# Substitutions in a nanobody against a Xaviernesmea DUF3168 protein

The target was a DUF3168 domain-containing protein from Xaviernesmea, possibly a single domain of it. The site spanned an N-terminal helix, neighbouring strands and nearby loops.

Target sequence: MSAAGPLQAALVAYLSADAPLTALIGAHGICDRLVPATTPRPYLRILDIDSRDISGDLMPLWEHGLRLLVVGPEGGHRVVETVAARLRLLLDNAALTLNGHHLASLACQSCRIRRDETLKGHVAELTLRAVTEPA

Starting nanobody: QVKLEESGGGLVQAGGSLRLSCAASGRTSSIGDMGWFRQTPGKERELVAAINVNSGYTHYADSVKGRFTISRDNAKSTVYLQMNSLKPEDTAVYYCAADDADTYAMYWGPGTQVTVSS

Backbone model:
Amino acid sequence: MSAAGPLQAALVAYLSADAPLTALIGAHGICDRLVPATTPRPYLRILDIDSRDISGDLMPLWEHGLRLLVVGPEGGHRVVETVAARLRLLLDNAALTLNGHHLASLACQSCRIRRDETLKGHVAELTLRAVTEPA
Amino acid sequence: QVKLEESGGGLVQAGGSLRLSCAASGRTSSIGDMGWFRQTPGKERELVAAINVNSGYTHYADSVKGRFTISRDNAKSTVYLQMNSLKPEDTAVYYCAADDADTYAMYWGPGTQVTVSS
């Protein structure tokens, strides 16, 4: 059974509990769901979790690629940088408690900041790698 | 392009149940979240429920928690909204929505009317 659901739930809970992050994006700024175009910015959303079985002969392991997006206003490069910096601090090597699974590692792989024409604003896309095993 | 098509709306008495379906077709491989918004005349669309099609993580508006359940059938690229204990204030047009995790484009269905009579 994939840990992707428990991982997303743990991530949302962990980030929502961080007072410096919620001061930057608001108490409702972690958007773990569909986001209308009129949503106040900045906000954070979880784009996707791709999971694959990387088990060898000796141990059951799952690798998860997570993509997070910080969406800022037009001209909001600095606010997006600030939120992204907090996220990198929080998430690199973070210990999350997963229901029914053990998080073996969590690492920030990349962070790219750019202007996005579809969203009409600056965005930061963070990629994370997680490895999980059965509890 | 992604096309969304809702079904299952209609008229029901207060306290009753309905099940909405939303089938996605087209280039569905990069869809991240699917779900339901609702809108009454003169108001903005409000999120009702959403599910991440890859992780199964669900989110509900406070006004529907405990009464509505969102689920998915990935083999059919379809999500469902089971609506129980319906109230007249649930009367609205319900729109299926999906977003593309690669392009951030958001797609909308044409909507289905749900009417809850007292």
């Amino acid at each position: 059974m994939s840990a992707a659901g428990p991982l997303q739930a743990a991530l949302v809970a962990y980030l929502s509990a961080d007072a410096p992050l919620t001061a930057l994006i608001g108490a409702h700024g972690i958007c773990d769901r569909l986001v209308p175009a009129t949503t106040p910015r900045p906000y954070l959303r979880i784009l996707d979790i791709d999971s694959r079985d990387i088990s060898g002969d000796l141990m059951p392991l799952w690798e998860h690629g997570l993509r997070l997006l910080v969406v800022g206003p037009e001209g909001g490069h600095r606010v997006v940088e600030t939120v992204a910096a907090r996220l990198r601090l929080l998430l690199d090597n973070a210990a999350l408690t997963l229901n029914g699974h053990h998080l073996a590692s969590l690492a920030c792989q990349s962070c790219r900041i750019r202007r996005d024409e579809t969203l009409k604003g600056h965005v930061a896309e963070l990629t994370l790698r997680a490895v999980t095993e059965p509890a | 392009q992604v096309k969304l098509e809702e079904s299952g709306g209609g008229l029901v008495q207060a306290g009753g149940s309905l099940r909405l379906s939303c089938a996605a077709s087209g280039r569905t491989s990069s869809i991240g979240d699917m779900g339901w918004f609702r809108q009454t005349p003169g108001k903005e669309r409000e999120l009702v429920a959403a599910i991440n099609v890859n992780s199964g993580y669900t989110h509900y508006a406070d006004s529907v928690k405990g009464r509505f359940t969102i689920s998915r059938d990935n083999a059919k690229s379809t999500v469902y909204l089971q609506m129980n204990s319906l109230k007249p204030e649930d009367t609205a047009v319900y729109y299926c929505a999906a977003d593309d995790a690669d392009t951030y484009a958001m797609y909308w269905g044409p909507g289905t009317q749900v009417t809850v009579s007292s």

Numbering is sequential along each chain and follows no antibody scheme. All structures and binding outcomes here were computed, and none was measured. Each round modified the incumbent, the best design so far, and was compared with it.

## Round 1: G35D

Binder Gly35, in CDR1, only grazed target Leu34. Aspartate was predicted to impair binding severely, and the starting design stayed. No reliable pose emerged; a carboxylate probably fitted badly so near a hydrophobic side chain.

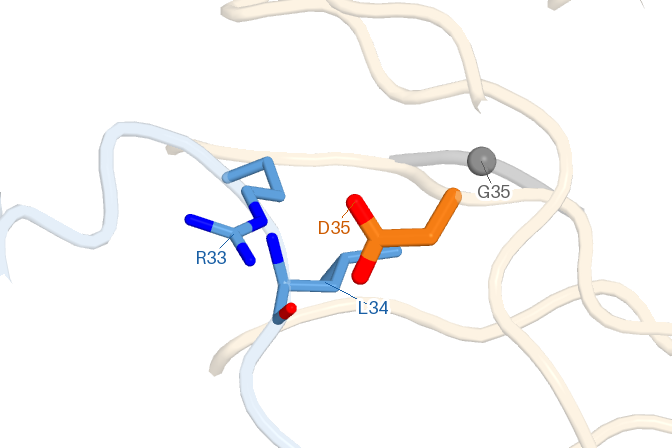
G35D near target Arg33 and Leu34, with the old side chain gray, the new one orange and target residues blue. Only one of the repeated predictions is pictured each time, with dashes for its possible hydrogen bonds; a bond that most other predictions lack is treated as absent in the text.

## Round 2: Y57T

In CDR2, binder Tyr57 lay against target Gln8, Ala9 and Asp32, hydrogen-bonding to the aspartate. Predicted affinity was lower with threonine, which was dropped. Its pose was uncertain, but threonine was plausibly too short to span helix and loop.

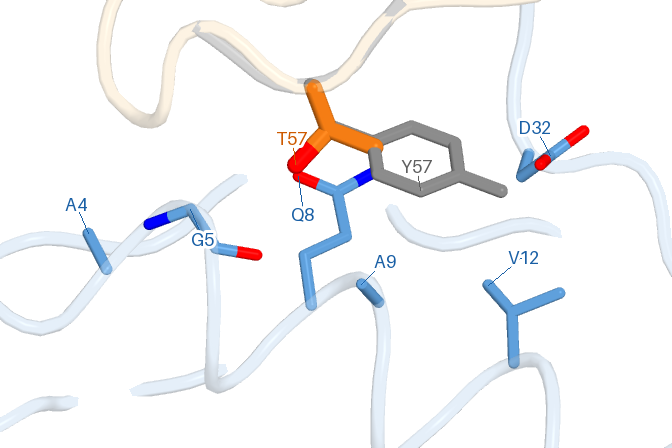
Y57T with target Gln8, Ala9 and Asp32.

## Round 3: A50F+N54G

Both positions lay in CDR2: Ala50 rested on target Arg33 and Leu34, while Asn54 brushed target Asp48 and Ile49. The pair was predicted to improve binding and became the incumbent.

Phe50 kept the same partners, and Gly54 only skimmed Ile49. Binder Asp33 gained a hydrogen bond to the target Leu34 backbone, Ser55 settled against target Ile49 and His59 against target Asp32, while Met106 left target Val35. Glycine's flexibility may have let CDR2 seat better, but neither substitution was tested alone.

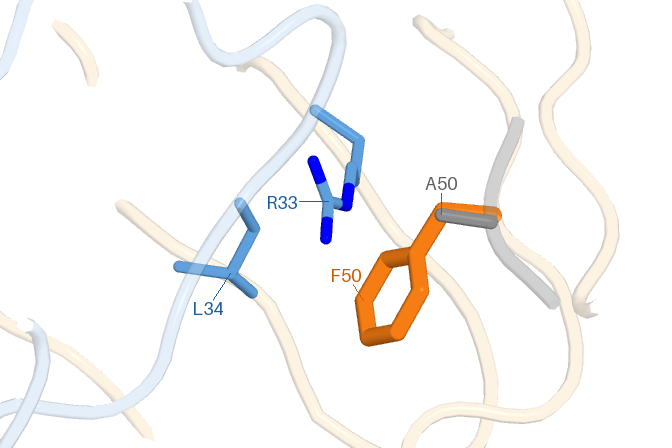
A50F beside target Arg33 and Leu34.

## Round 4: D33N+Y57I

Binder Asp33, in CDR1, contacted target Arg33 and Leu34 and formed a salt bridge with Arg45; Tyr57 still linked the target's helix to Asp32. Predicted affinity fell sharply, and the pair was discarded. The variant could not be placed reliably. Asparagine lacked the charge and isoleucine the ring and hydroxyl, so either could have contributed.

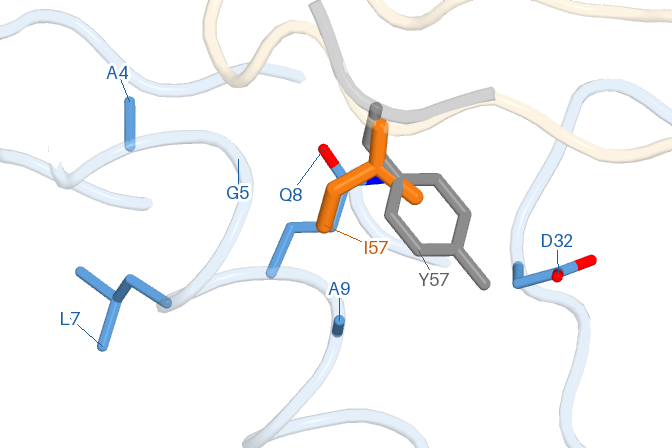
Y57I among target Gln8, Ala9 and Asp32.

## Round 5: Y57R

This substitution replaced the binder tyrosine lying on target Gln8, Ala9 and Asp32. It was predicted to impair binding greatly and was not kept. No dependable pose formed. Although arginine can pair with aspartate, its flexible chain was presumably a poor replacement for a flat ring.

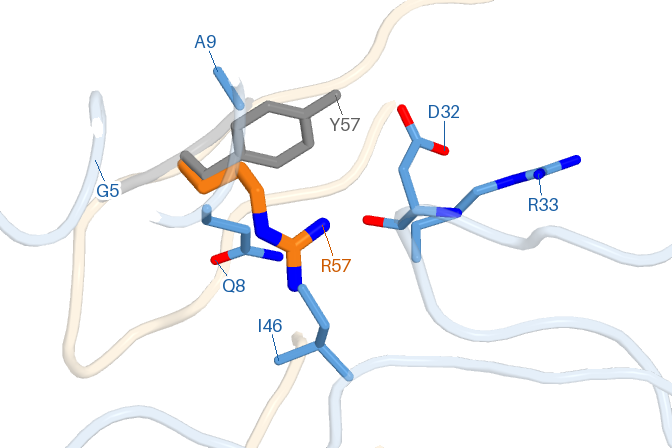
Y57R near target Gln8, Asp32 and Arg33.

## Round 6: N52G+T103V

Binder Asn52, in CDR2, lightly touched target Gln8 and Leu47 through Ile49; Thr103, in CDR3, grazed target Thr118. Predicted affinity was much lower, so the incumbent stood. The pose was uncertain, and such faint contacts did not explain the loss.

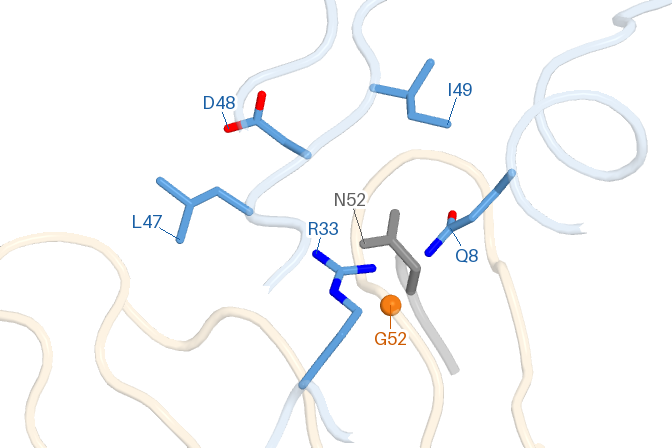
N52G with target Gln8, Leu47, Asp48 and Ile49.

## Round 7: G54D+D99E+Y104R

Binder Gly54 skimmed target Ile49. In CDR3, Asp99 touched target Leu34 and paired with Arg45, while Tyr104 covered target Leu47, Leu69, Asp116 and Leu119 and hydrogen-bonded to Arg114 and Glu125.

The combination was predicted to impair binding severely and was rejected. No convincing complex resulted. Putting a charge on the leucine patch, near Arg114, was a plausible cause, though the other substitutions could share the blame.

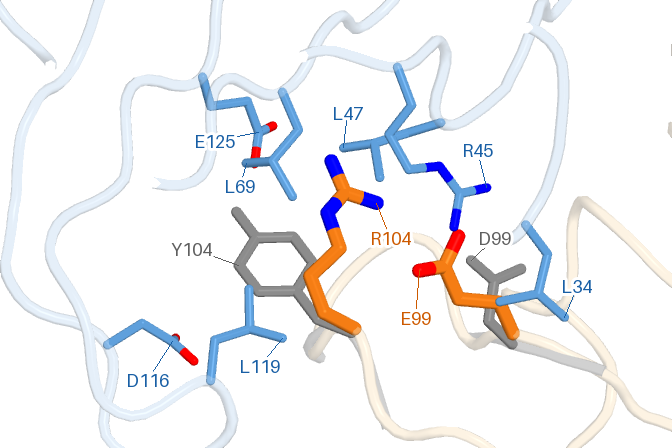
Y104R and D99E with target Arg45, Leu47, Leu69 and Leu119.

## Round 8: T28I+D33Y+A98V

Binder Thr28, in CDR1, had no stable target contact, and Ala98, in CDR3, brushed target Leu34. Asp33 contacted target Arg33, Leu34 and Arg45. Predicted affinity was higher, making this variant the incumbent.

Tyr33 gave up the Arg45 salt bridge but lay against target Asp32, Arg33, Leu34 and Ile46, hydrogen-bonding to Gln8 and the Ile46 backbone. Binder Asn52 gained a hydrogen bond to the target Leu47 backbone, while Ala101 lost contact with that residue. Ile28 and Val98 added no contacts. Tyrosine's reach between loop, helix and strand was therefore the likeliest explanation, although it was not isolated.

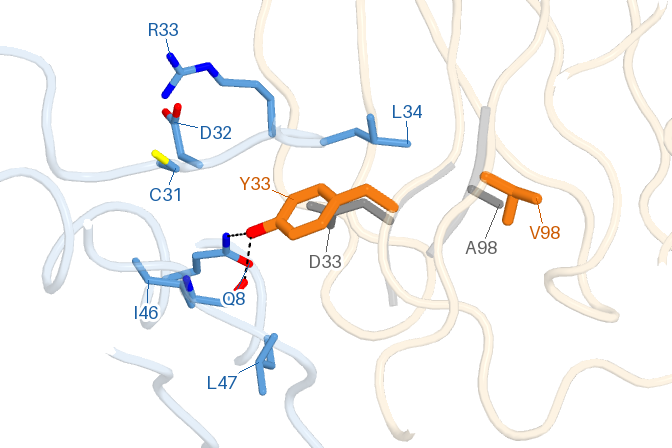
D33Y and A98V with target Gln8, Asp32, Leu34 and Ile46.

## Round 9: N52R+S55P

Binder Asn52 now hydrogen-bonded to target Gln8 and the Leu47 backbone. Ser55, also in CDR2, touched target Ala4 and Ile49, hydrogen-bonded to Gln8 and made a backbone-to-backbone bond with Gly5.

A steep drop in predicted affinity ruled the pair out. No reliable pose remained. Arginine may have been too large, and proline lacks both a hydroxyl and a backbone NH.

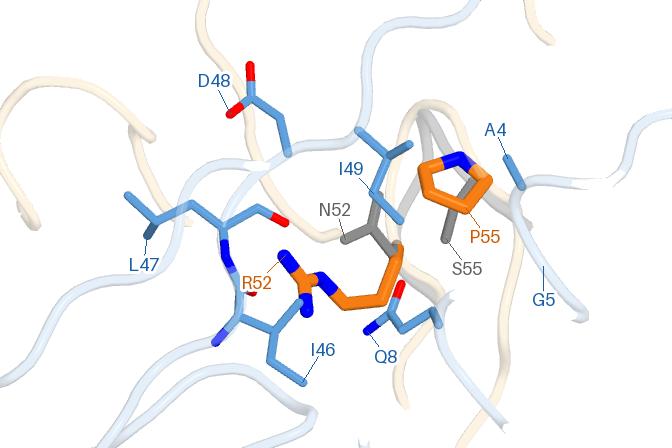
N52R and S55P near target Gly5, Gln8 and Leu47.

## Round 10: Y33D+Y104F+M106E

Binder Tyr33 linked the target's loop to Gln8 and Ile46, and Tyr104 covered its leucine patch while bonding to Arg114. Met106, in CDR3, rested on target Leu34, Pro36 and Ala37. Together the substitutions were predicted to impair binding greatly, and they were dropped.

The nanobody adopted a different pose, with Asp33 and Glu106 engaging target Arg78 and Phe104 against target His77 and His122. The new acids may have suited that arginine better than the hydrophobic loop residues.

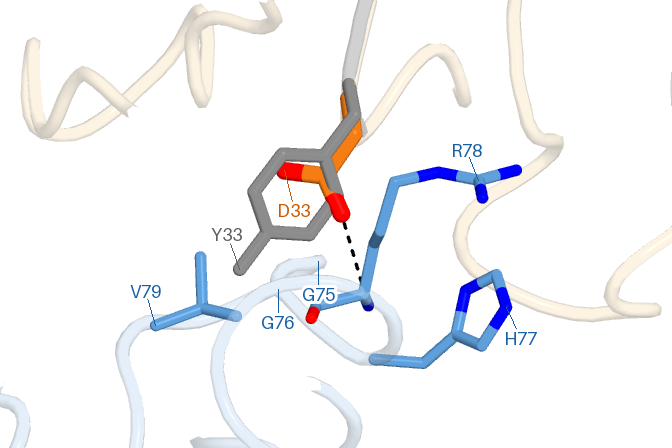
Y33D with target Gly76, His77 and Arg78.

## Round 11: N52Y

The binder's Asn52 amide bridged target Gln8 and the Leu47 backbone. With tyrosine, predicted affinity was far lower, and the incumbent remained. The pose was unresolved; a bulky ring probably could not fit where the compact amide had bonded.

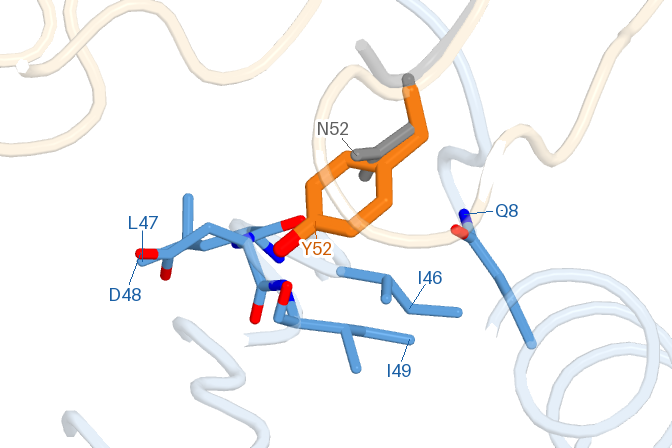
N52Y beside target Gln8, Ile46 and Leu47.

## Round 12: F50A

Binder Phe50 lay against target Arg33 and Leu34. Restoring alanine was predicted to improve binding, and this design became the incumbent.

Ala50 kept the same partners, so contacts alone did not explain the gain. The phenyl ring may have crowded a loop now also covered by Tyr33. This hinted that Gly54 had driven the gain in round 3, although the background had since changed.

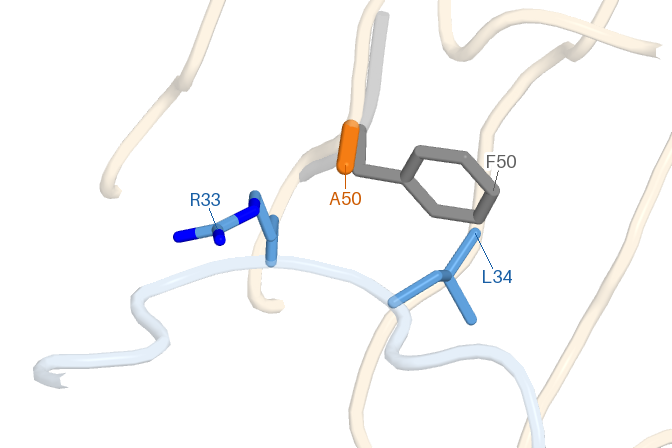
F50A next to target Arg33 and Leu34.

## Round 13: S55R

Binder Ser55 sat between target Ala4 and Ile49, hydrogen-bonded to Gly5 and Gln8. Arginine was predicted to impair binding severely and was discarded. Without a trustworthy pose the cause was uncertain, but this close approach to the helix probably left no room for a long side chain.

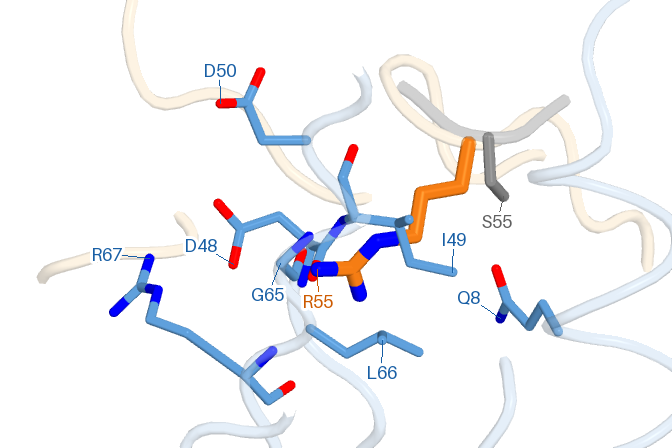
S55R near target Gln8, Asp48 and Ile49.

## Round 14: Y57D

Binder Tyr57 still contacted target Gln8 and Ala9 and hydrogen-bonded to Asp32. Predicted affinity was much lower with aspartate, so tyrosine stayed. No reliable complex formed. Beyond the lost ring, repulsion from Asp32 may have contributed.

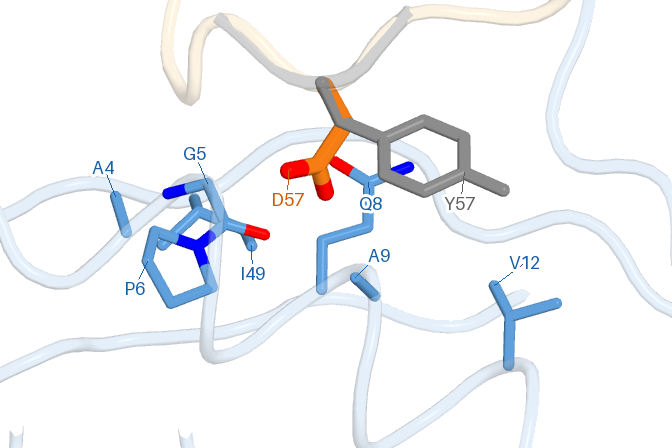
Y57D with target Gln8, Ala9 and Val12.

## Round 15: G54V+Y57E

Binder Gly54 grazed target Ile49, and Tyr57 spanned the target's helix and Asp32. The pair was predicted to impair binding greatly and was set aside. Its pose was uncertain. Glutamate likely shared aspartate's drawbacks, while valine may have restricted the CDR2 turn.

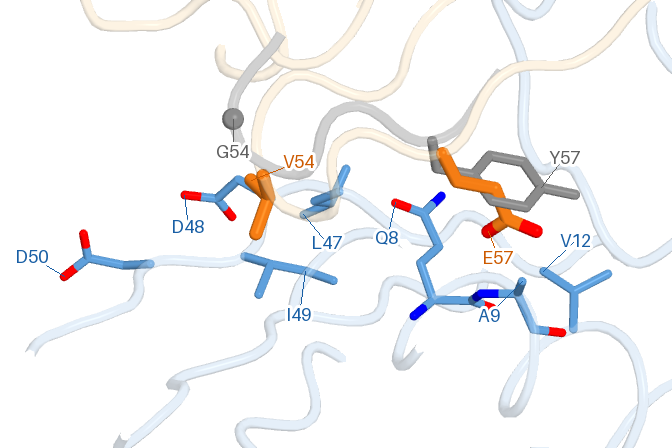
Y57E and G54V with target Gln8, Ala9 and Ile49.

## Round 16: Y33N+S55A+D102E

Binder Tyr33 rested on the target loop from Asp32 to Leu34 and bonded to Gln8 and the Ile46 backbone. Ser55 bonded to target Gly5 and Gln8, and Asp102, in CDR3, formed a salt bridge with target Arg67.

Predicted affinity dropped sharply, leaving the incumbent in place. No dependable pose was found. Losing the hydroxyls directed at Gln8 could explain this, but the lengthened acid could not be excluded.

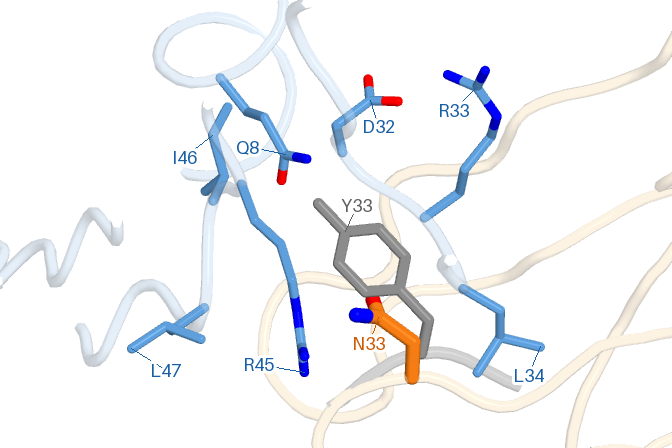
Y33N among target Gln8, Asp32, Leu34 and Ile46.

## Round 17: H59A

Binder His59, in CDR2, lay against target Asp32 and Arg33 and hydrogen-bonded to the aspartate. Alanine was predicted to impair binding and was not adopted. Ala59 still touched Arg33 but no longer reached Asp32, which probably accounted for the loss.

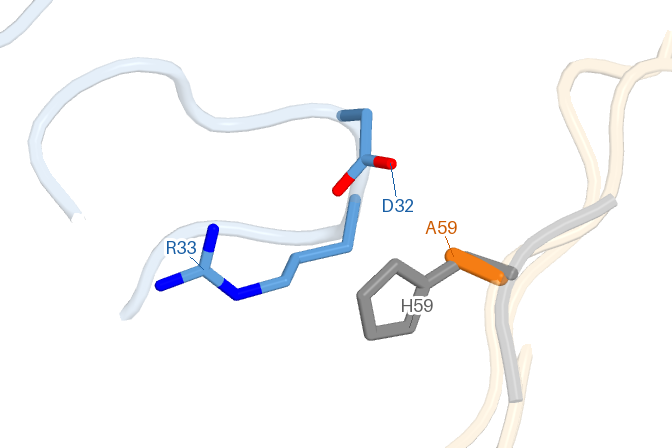
H59A beside target Asp32 and Arg33.

## The resulting design

The round 12 design, carrying T28I+D33Y+N54G+A98V, was the best overall. Its interface was confidently modelled, and its predicted affinity was much higher than that of the starting nanobody.

Final sequence: QVKLEESGGGLVQAGGSLRLSCAASGRISSIGYMGWFRQTPGKERELVAAINVGSGYTHYADSVKGRFTISRDNAKSTVYLQMNSLKPEDTAVYYCAVDDADTYAMYWGPGTQVTVSS

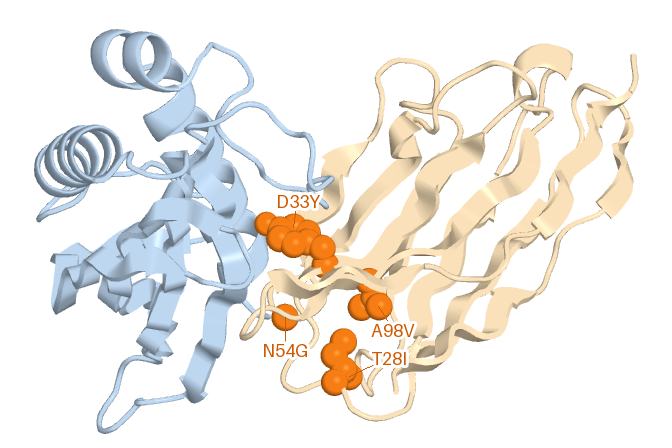
The final complex, with the target pale blue, the binder pale orange and side chains that differ from the start as orange spheres.

## What the predictions favored

Around target Gln8 and the Asp32 to Leu34 loop, the predictions favored binder tyrosines at 33 and 57, which combined ring contact with hydrogen bonding, and His59 reaching Asp32. Compact polar side chains, Asn52 and Ser55, suited the space between helix and strand. Alanine was preferred to phenylalanine at 50 once Tyr33 was present, and glycine at 54 was carried along without being isolated.

In CDR3, the favored design held Tyr104 on the target's leucine patch and paired Asp99 and Asp102 with target Arg45 and Arg67. Binder Met106 and framework Phe37 covered target Leu34. Support for these rested on modelled contacts and, in CDR3, on combined substitutions.

The predictions argued against an acid at binder position 35, bulky residues at 52 or 55, and every tested replacement for Tyr57.